Designing a minibinder against bacterial acylphosphatase

A protein surface where a strand runs into a loop poses a mixed chemical problem. This site on bacterial acylphosphatase presented leucines, backbone polar groups and charges of both signs to a 92-residue helical binder. All structures and outcomes here were computed rather than measured, so read every effect on binding as a prediction.

Target sequence: MIAYILTIYGKVQGVFYRDFVQENAKKLHITGWVKNETDGSVSAFVQGERGNLLALIDILETGPSHADVTRIEKTALLPEESLKEFTIK

Starting binder: LNAITAIKFLKFFSKIIMEYAERAGYRDLSDEEQEKIVEALQGLINAAKKAVKAEEKAGKSKKKIKALKKKIKKGEETLNKKLIFLAKMPRQ

The predicted pose of the binder on its target:
């Protein structure tokens, strides 16, 4: 199990982006959380199998139809093994 | 290796690793380099957890075991807070 913190830039708030992240994370057996930031970005903590995490990132770069993702930054973190769900903060 | 010593190693060596990560510009390291840093930190954490588990099996007091587990958990939280801070630092 590995973990990343993602910072997602673009038109990503007010377009159901967090719901989109949660739905796809659940399908890929990814646990963690997603949160709107005050600067207009979205942050996500994601953990799971590396291949599934990379697949999620590819999906999140596309985003839902009303979103416009310009950049996703990814940084490795320690896993939080106690997290069993994917939640919206 | 006893649990107190393993926790001291966790604290000492994790500081060295985190100083390297900060000086190297953690957010700008390659994926492989970041993952190697996290793997090294996880290794120290796992060694401390293993030592506590061994002392628990050997019948050390429940109060002492709880205190040792709390120290490891706080260390994990501190390390992740710092990694998040380094991931969000302005690029230089």
């Amino acid at each position: 199990m590995i973990a990343y913190i993602l910072t997602i830039y673009g038109k990503v708030q007010g377009v159901f982006y967090r719901d989109f992240v949660q739905e796809n994370a659940k399908k890929l057996h990814i646990t963690g959380w997603v949160k709107n930031e005050t600067d207009g970005s979205v942050s996500a903590f994601v953990q799971g199998e590396r291949g599934n995490l990379l697949a999620l990132i590819d999906i999140l770069e596309t985003g839902p139809s009303h979103a416009d993702v310009t950049r996703i930054e990814k940084t490795a973190l320690l896993p939080e093994e106690s997290l069993k769900e994917f939640t919206i903060k | 290796l006893n649990a107190i010593t393993a926790i001291k190693f966790l604290k000492f060596f994790s500081k060295i690793i985190m100083e390297y990560a900060e000086r190297a510009g953690y957010r700008d390291l390659s994926d492989e380099e970041q993952e190697k840093i996290v793997e090294a930190l996880q290794g120290l954490i796992n060694a401390a957890k293993k030592a506590v588990k061994a002392e628990e099996k050997a019948g050390k007091s429940k109060k002492k075991i709880k205190a040792l587990k709390k120290k490891i958990k706080k260390g994990e939280e501190t390390l992740n807070k710092k990694l998040i801070f380094l991931a969000k630092m302005p690029r230089q």

Initially, binder helices 2 and 3 lay against target T75, A76, L77 and L78, with nearby salt bridges to target residues including R50, E73 and K74. Substitutions always refer to the binder, and each design was compared with the parent sequence, meaning the best one up to that point.

1. E35N, V38H, L41K and L83V sent predicted binding sharply downward. In the parent sequence, binder E35 had bonded to target Y4 and R50, while binder V38 and L83 covered target L77 and L78. The variant could not be placed reliably, so its contacts were unknown. Removing a salt bridge while bringing polar groups toward the leucines was a plausible cause.

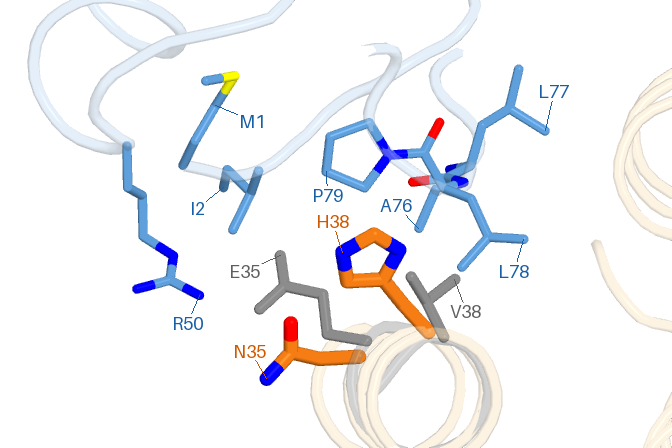
V38H and E35N overlaid on the earlier pose near target R50, L77 and L78, with old side chains gray, new ones orange and target residues blue. Here and below, any dashes link polar atoms that lie close in one sampled model; the text goes by what most predictions agree on, which may be fewer bonds.

2. Carrying E76K, L83I and F85T, the binder was predicted to bind better than the parent sequence. Binder E76 had only grazed target L78, whereas lysine packed against it, hydrogen-bonded to the target P79 backbone and paired with target E81. Binder I83 retained target L77 but lost L78, and position 85 had no lasting contact either way. The charge reversal probably suited this acidic loop, although it was not isolated. All three substitutions were kept.

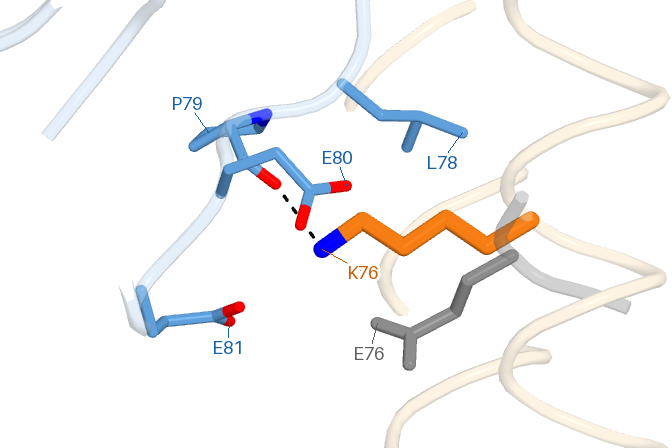
E76K beside target L78, P79, E80 and E81.

3. Against the parent sequence, Q34L, E35P and L79I came out far worse in prediction. Leucine 34 lost glutamine's hydrogen bond to the target A76 backbone, and proline 35 gave up target Y4 and R50. Position 79 still rested on target L78. Proline, lacking a backbone NH, may also have disturbed helix 2.

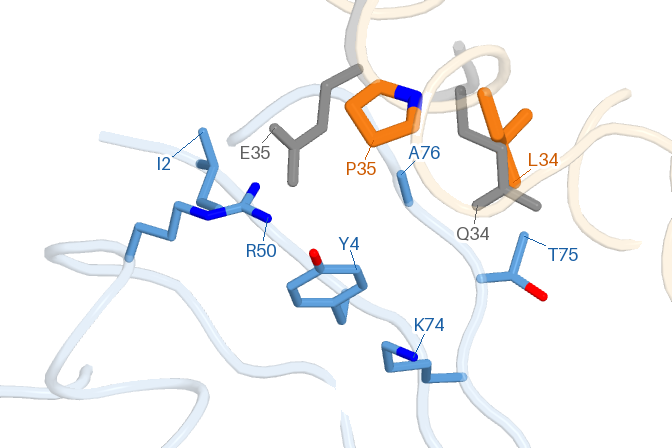
E35P and Q34L near target Y4, R50 and A76.

4. D31Y weakened predicted binding. The aspartate in helix 2 had formed a salt bridge with target K74, and tyrosine merely packed against that lysine. This single substitution suggested that charge pairing was worth more there than aromatic surface.

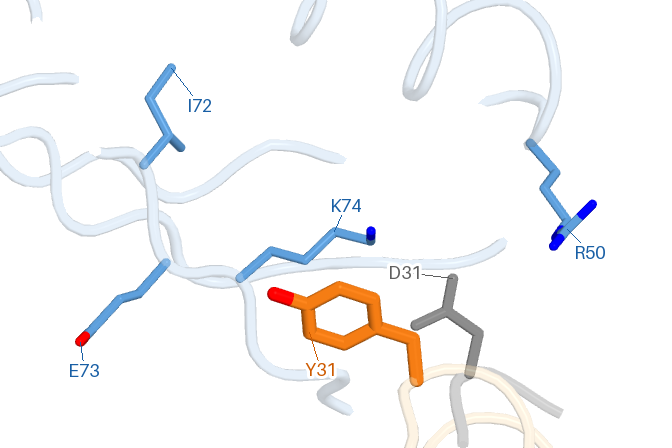
D31Y beside target E73 and K74.

5. With E32D, Q42N, I45V and K76Q, predicted binding stayed about level, and the parent sequence was retained. Asparagine 42 added contact with target P79, valine 45 drew back from target L78, and position 32 remained outside the interface. Glutamine 76 lost the salt bridge to target E81 but preserved the packing and backbone hydrogen bond. Either that bridge was dispensable or other changes offset its loss.

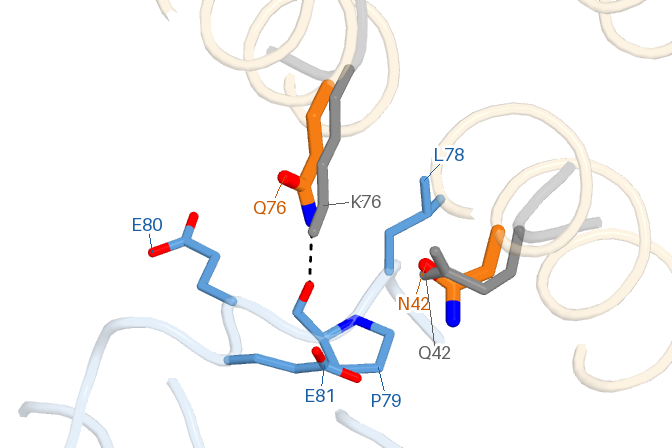
K76Q and Q42N near target L78, P79 and E81.

6. A binder bearing R27Q, I45L, K76E and L79D was expected to bind worse than the parent sequence. Glutamine 27 lost the salt bridge to target E73, and glutamate 76 lost the bonds to target P79 and E81. Leucine 45 still packed against target L78, but aspartate 79 hardly reached it, and binder N80 lost its backbone bond there. Added negative charge probably sat poorly beside the acidic loop.

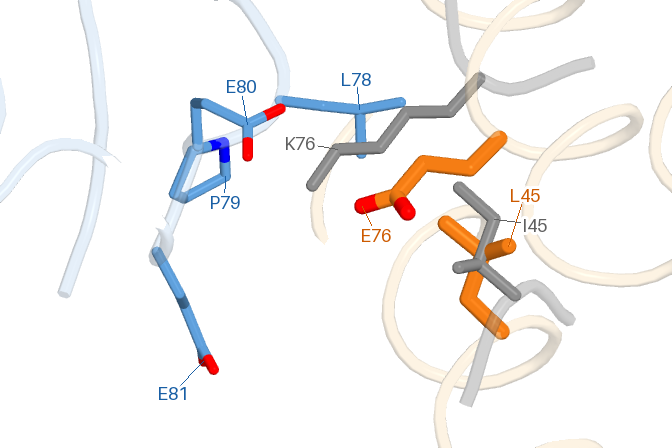
K76E and I45L near target L78, E80 and E81.

7. For Q34A, I45G and N80M, the computed result was far worse than for the parent sequence. Alanine 34 and methionine 80 lost hydrogen bonds to the backbone of target A76 and L78, respectively. Glycine 45 left target L78, as did binder Q42, K76 and L79. New contacts with target M1, Y4 and P79 apparently could not compensate.

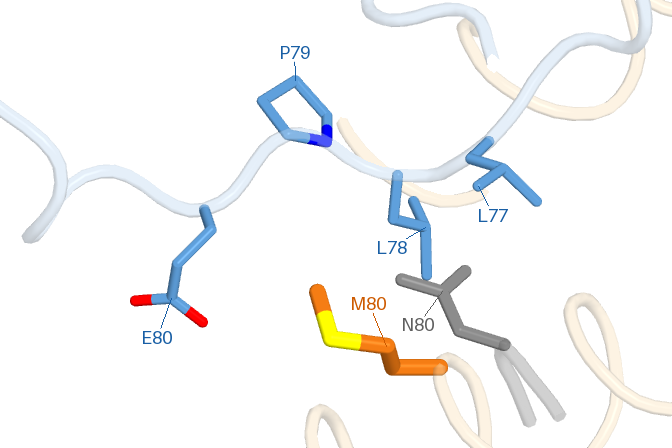
N80M beside target L77 and L78.

8. Y26V, D31Q and N80L greatly weakened modelled binding. Valine 26 and leucine 80 kept their packing but lost hydrogen bonds to the backbone of target A76 and L78. Glutamine 31 exchanged the salt bridge to target K74 for hydrogen bonds, and binder K76 lost target E81. Packing alone seemed insufficient, though no single substitution could be blamed.

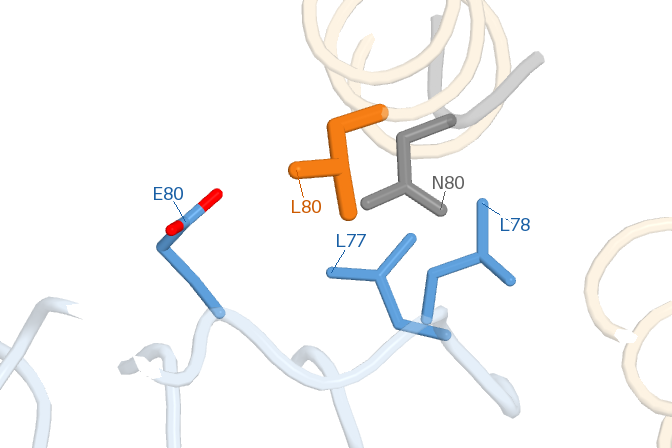
N80L near target L77, L78 and E80.

9. Y26W moved predicted binding upward. This loop residue still packed against target T75 but no longer hydrogen-bonded to the target A76 backbone, while binder E35 gained packing against target Y4. The larger indole ring may have fitted the surface well enough to outweigh the lost bond. W26 joined the parent sequence.

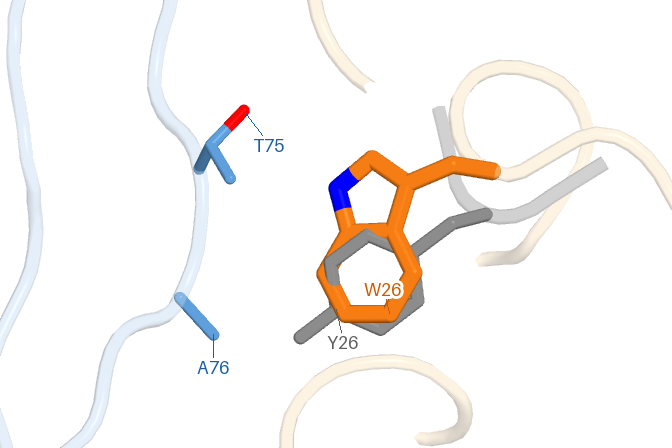
Y26W beside target T75 and A76.

10. Carrying W26N, V38F, I84S and A87N, the binder was predicted to bind far worse. Binder W26 and A87 had covered target T75, binder V38 had spanned target A76 to L78, and binder I84 had met target L77. No dependable pose emerged for the variant. Lost nonpolar surface and crowding by phenylalanine were therefore only possible explanations.

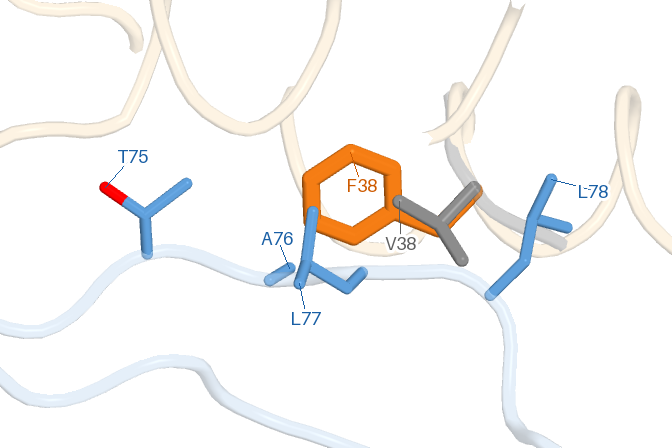
V38F overlaid on the earlier pose beside target A76, L77 and L78.

11. Compared with the parent sequence, Q42N was about equivalent in prediction and was not kept. Both amides packed against target L78 from helix 2, although binder L41 lost its packing there. The position seemed to tolerate a side chain one methylene shorter.

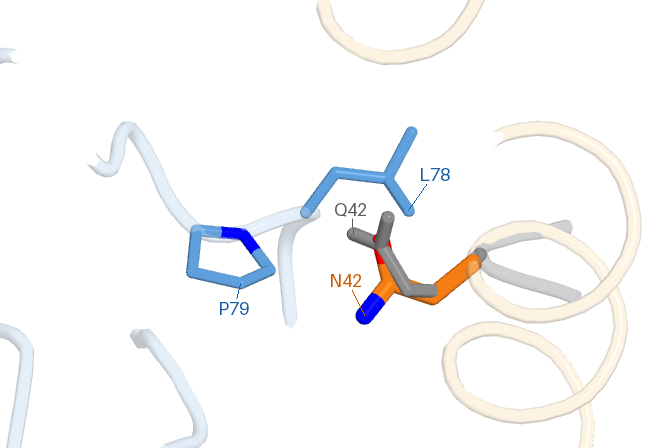
Q42N beside target L78 and P79.

12. Q42N, I45V, K82Q and A87S improved predicted binding, and all were carried forward. Asparagine 42 reached target P79 as well as L78, while valine 45 only brushed target L78. Serine 87 packed against target T75 as alanine had, and position 82 stayed out of contact. Binder Q34 lost its backbone hydrogen bond and binder L79 its packing. These contacts did not readily explain the gain, especially as Q42N alone had been neutral.

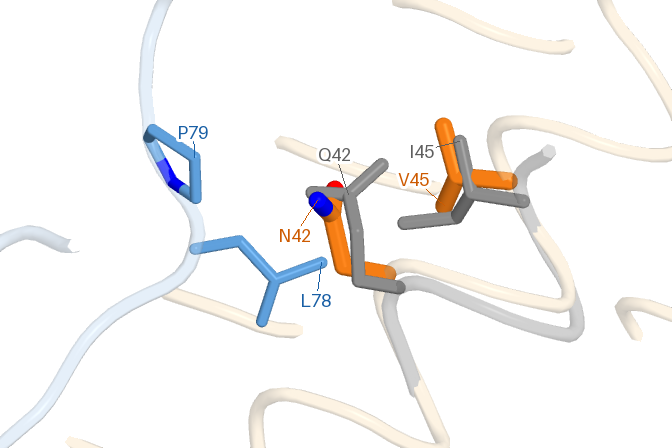
Q42N and I45V beside target L78 and P79.

13. With W26F, the predicted direction was downward. Tryptophan had rested against target T75, whereas phenylalanine only skimmed target T75 and A76. Aromatic character alone appeared insufficient, perhaps because the smaller ring lacked reach.

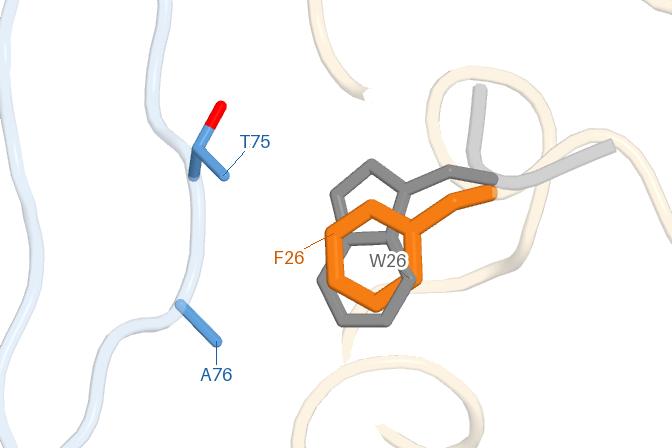
W26F beside target T75 and A76.

14. With K49R, the binder was expected to bind much like the parent sequence, so lysine stayed. Either side chain formed a salt bridge from helix 2 to target E81, suggesting that the shape of the positive group mattered little.

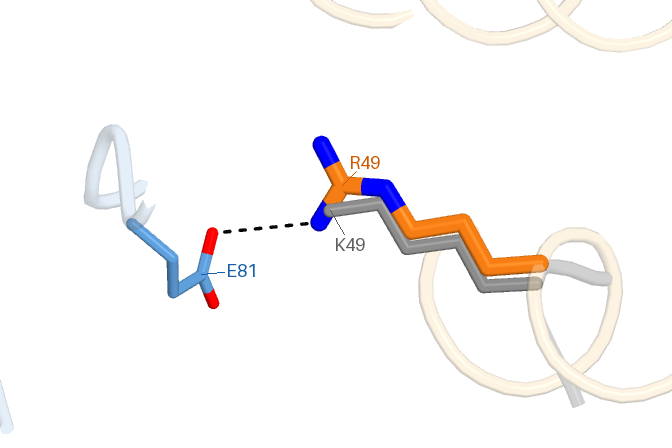
K49R beside target E81.

15. Set against the parent sequence, L41V, N42R, V45L and L79V were predicted to be worse. All four new side chains packed against target L78, and arginine 42 added bonds to target E81 and the target M1 backbone. Elsewhere, binder E35 lost packing against target Y4, and binder I84 against target L77. Those losses may have outweighed the attractive local gains.

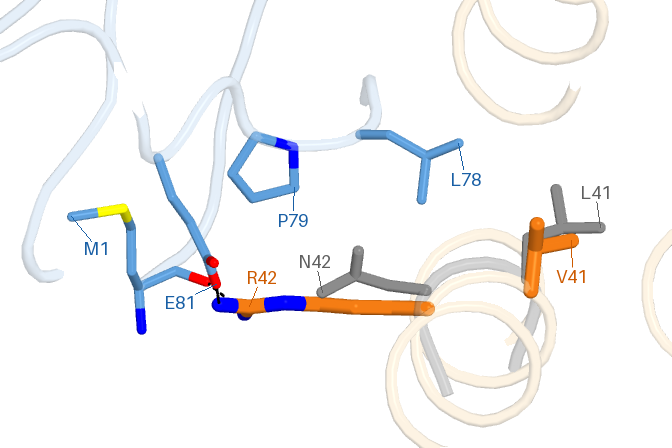
N42R and L41V near target M1, L78, P79 and E81.

16. S87T weakened computed binding. Both side chains packed against target T75 from helix 3, but binder W26 lost its contact with that residue, even as binder Q34 gained a hydrogen bond to it. The extra methyl group may have displaced the tryptophan.

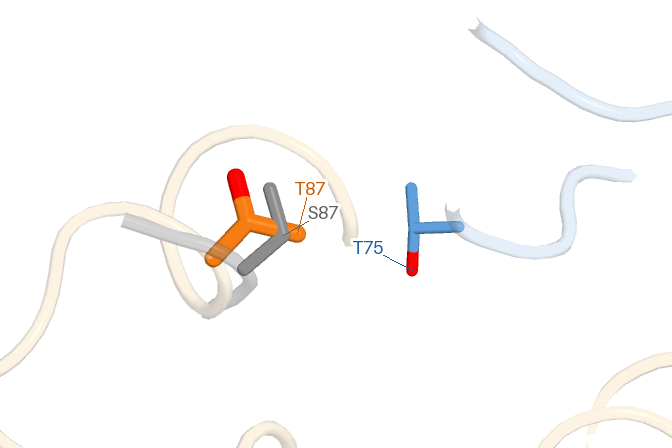
S87T beside target T75.

17. D31H, L41I, K76A and N80A took predicted binding steeply downward. Histidine 31 lost the salt bridge to target K74, while isoleucine 41 maintained packing against target L78. The alanines gave up hydrogen bonds to the backbone of target P79 and L78, most of their packing, and the lysine's salt bridge, by then with target E80. Helix 3 had probably lost much of its hold on the loop.

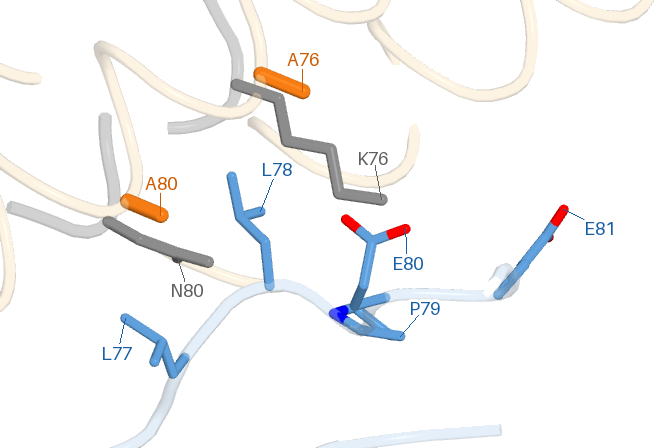
K76A and N80A near target L77, L78, P79 and E80.

18. Carrying D31N, Q34R and E35P, the binder was modelled as binding far worse than the parent sequence. None of the new residues held a lasting contact, so the links from these positions to target K74, Y4 and R50 disappeared. Removing two acids and adding arginine near basic target residues was likely unfavorable, and proline may have compounded this by distorting the helix.

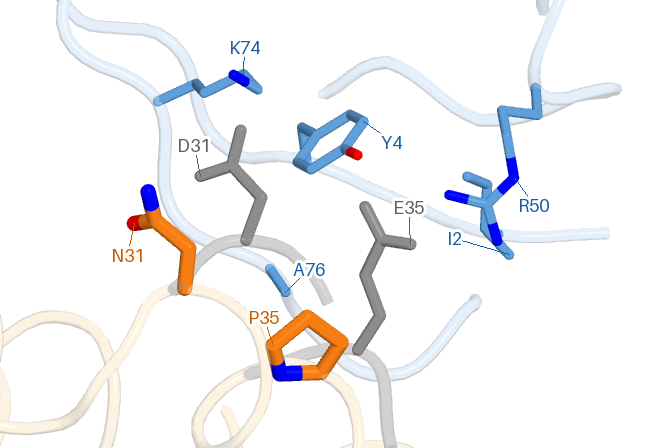
E35P and D31N near target Y4, R50 and K74.

19. Relative to the parent sequence, R27H, L41V, L79R and N80D gave a far worse prediction. Contacts hardly changed and did not explain the drop: even aspartate 80 was modelled with the same packing and hydrogen bond to the target L78 backbone. One possibility was the cost of placing charges beside the target's leucines, particularly an acid near target E80.

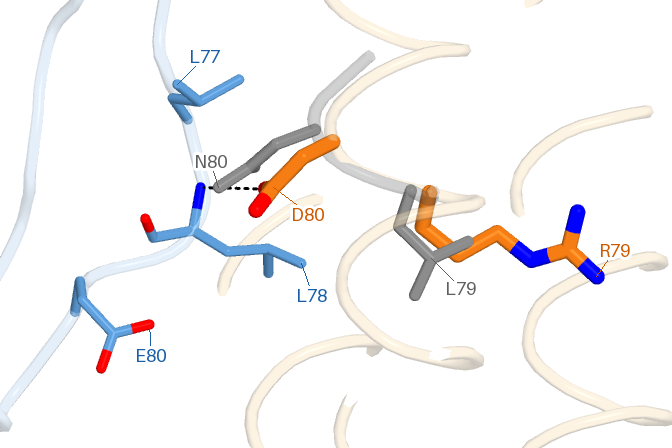
N80D and L79R near target L77, L78 and E80.

The best overall was design 12, whose predicted binding was far better than that of the starting binder and whose interface was modelled with confidence. It carried Y26W, Q42N, I45V, E76K, K82Q, L83I, F85T and A87S.

Final binder: LNAITAIKFLKFFSKIIMEYAERAGWRDLSDEEQEKIVEALNGLVNAAKKAVKAEEKAGKSKKKIKALKKKIKKGKETLNKQIITLSKMPRQ

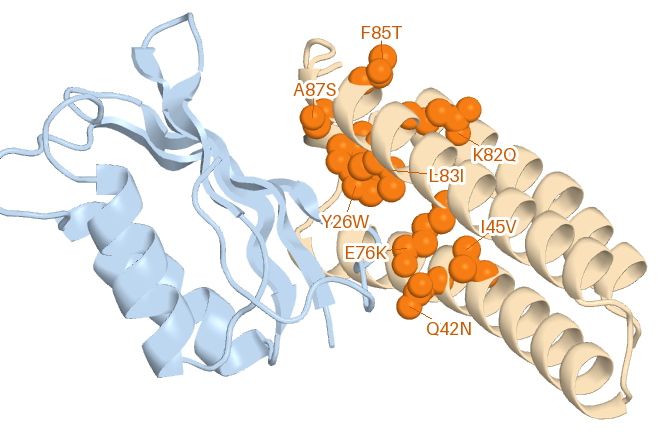
The final complex, with the target pale blue, the binder pale orange and side chains that differ from the start as orange spheres.

For this target, the predictions favored nonpolar cover over target L77 and L78, supplied by binder V38, L41, I83 and I84, together with polar side chains that bonded to the loop backbone. Binder N80 did so with a neutral amide, and every design replacing it fared far worse, though always with other substitutions present. At binder position 76, lysine combined packing, a backbone bond and a suitable charge, while glutamine was tolerated in one combination. Either amide served at position 42.

Around that center, the predictions favored complementary charges: binder D31 and E35 opposite target K74 and R50, and lysine or arginine at binder position 49 opposite target E81. Target T75 was best served by tryptophan at binder position 26 with a small residue, serine or alanine, at 87. The clearest substitutions to avoid were D31Y, W26F and S87T, each tested alone. Combined substitutions also argued, less directly, against proline in helix 2, bulky rings at position 38 and acids facing the target's acidic loop.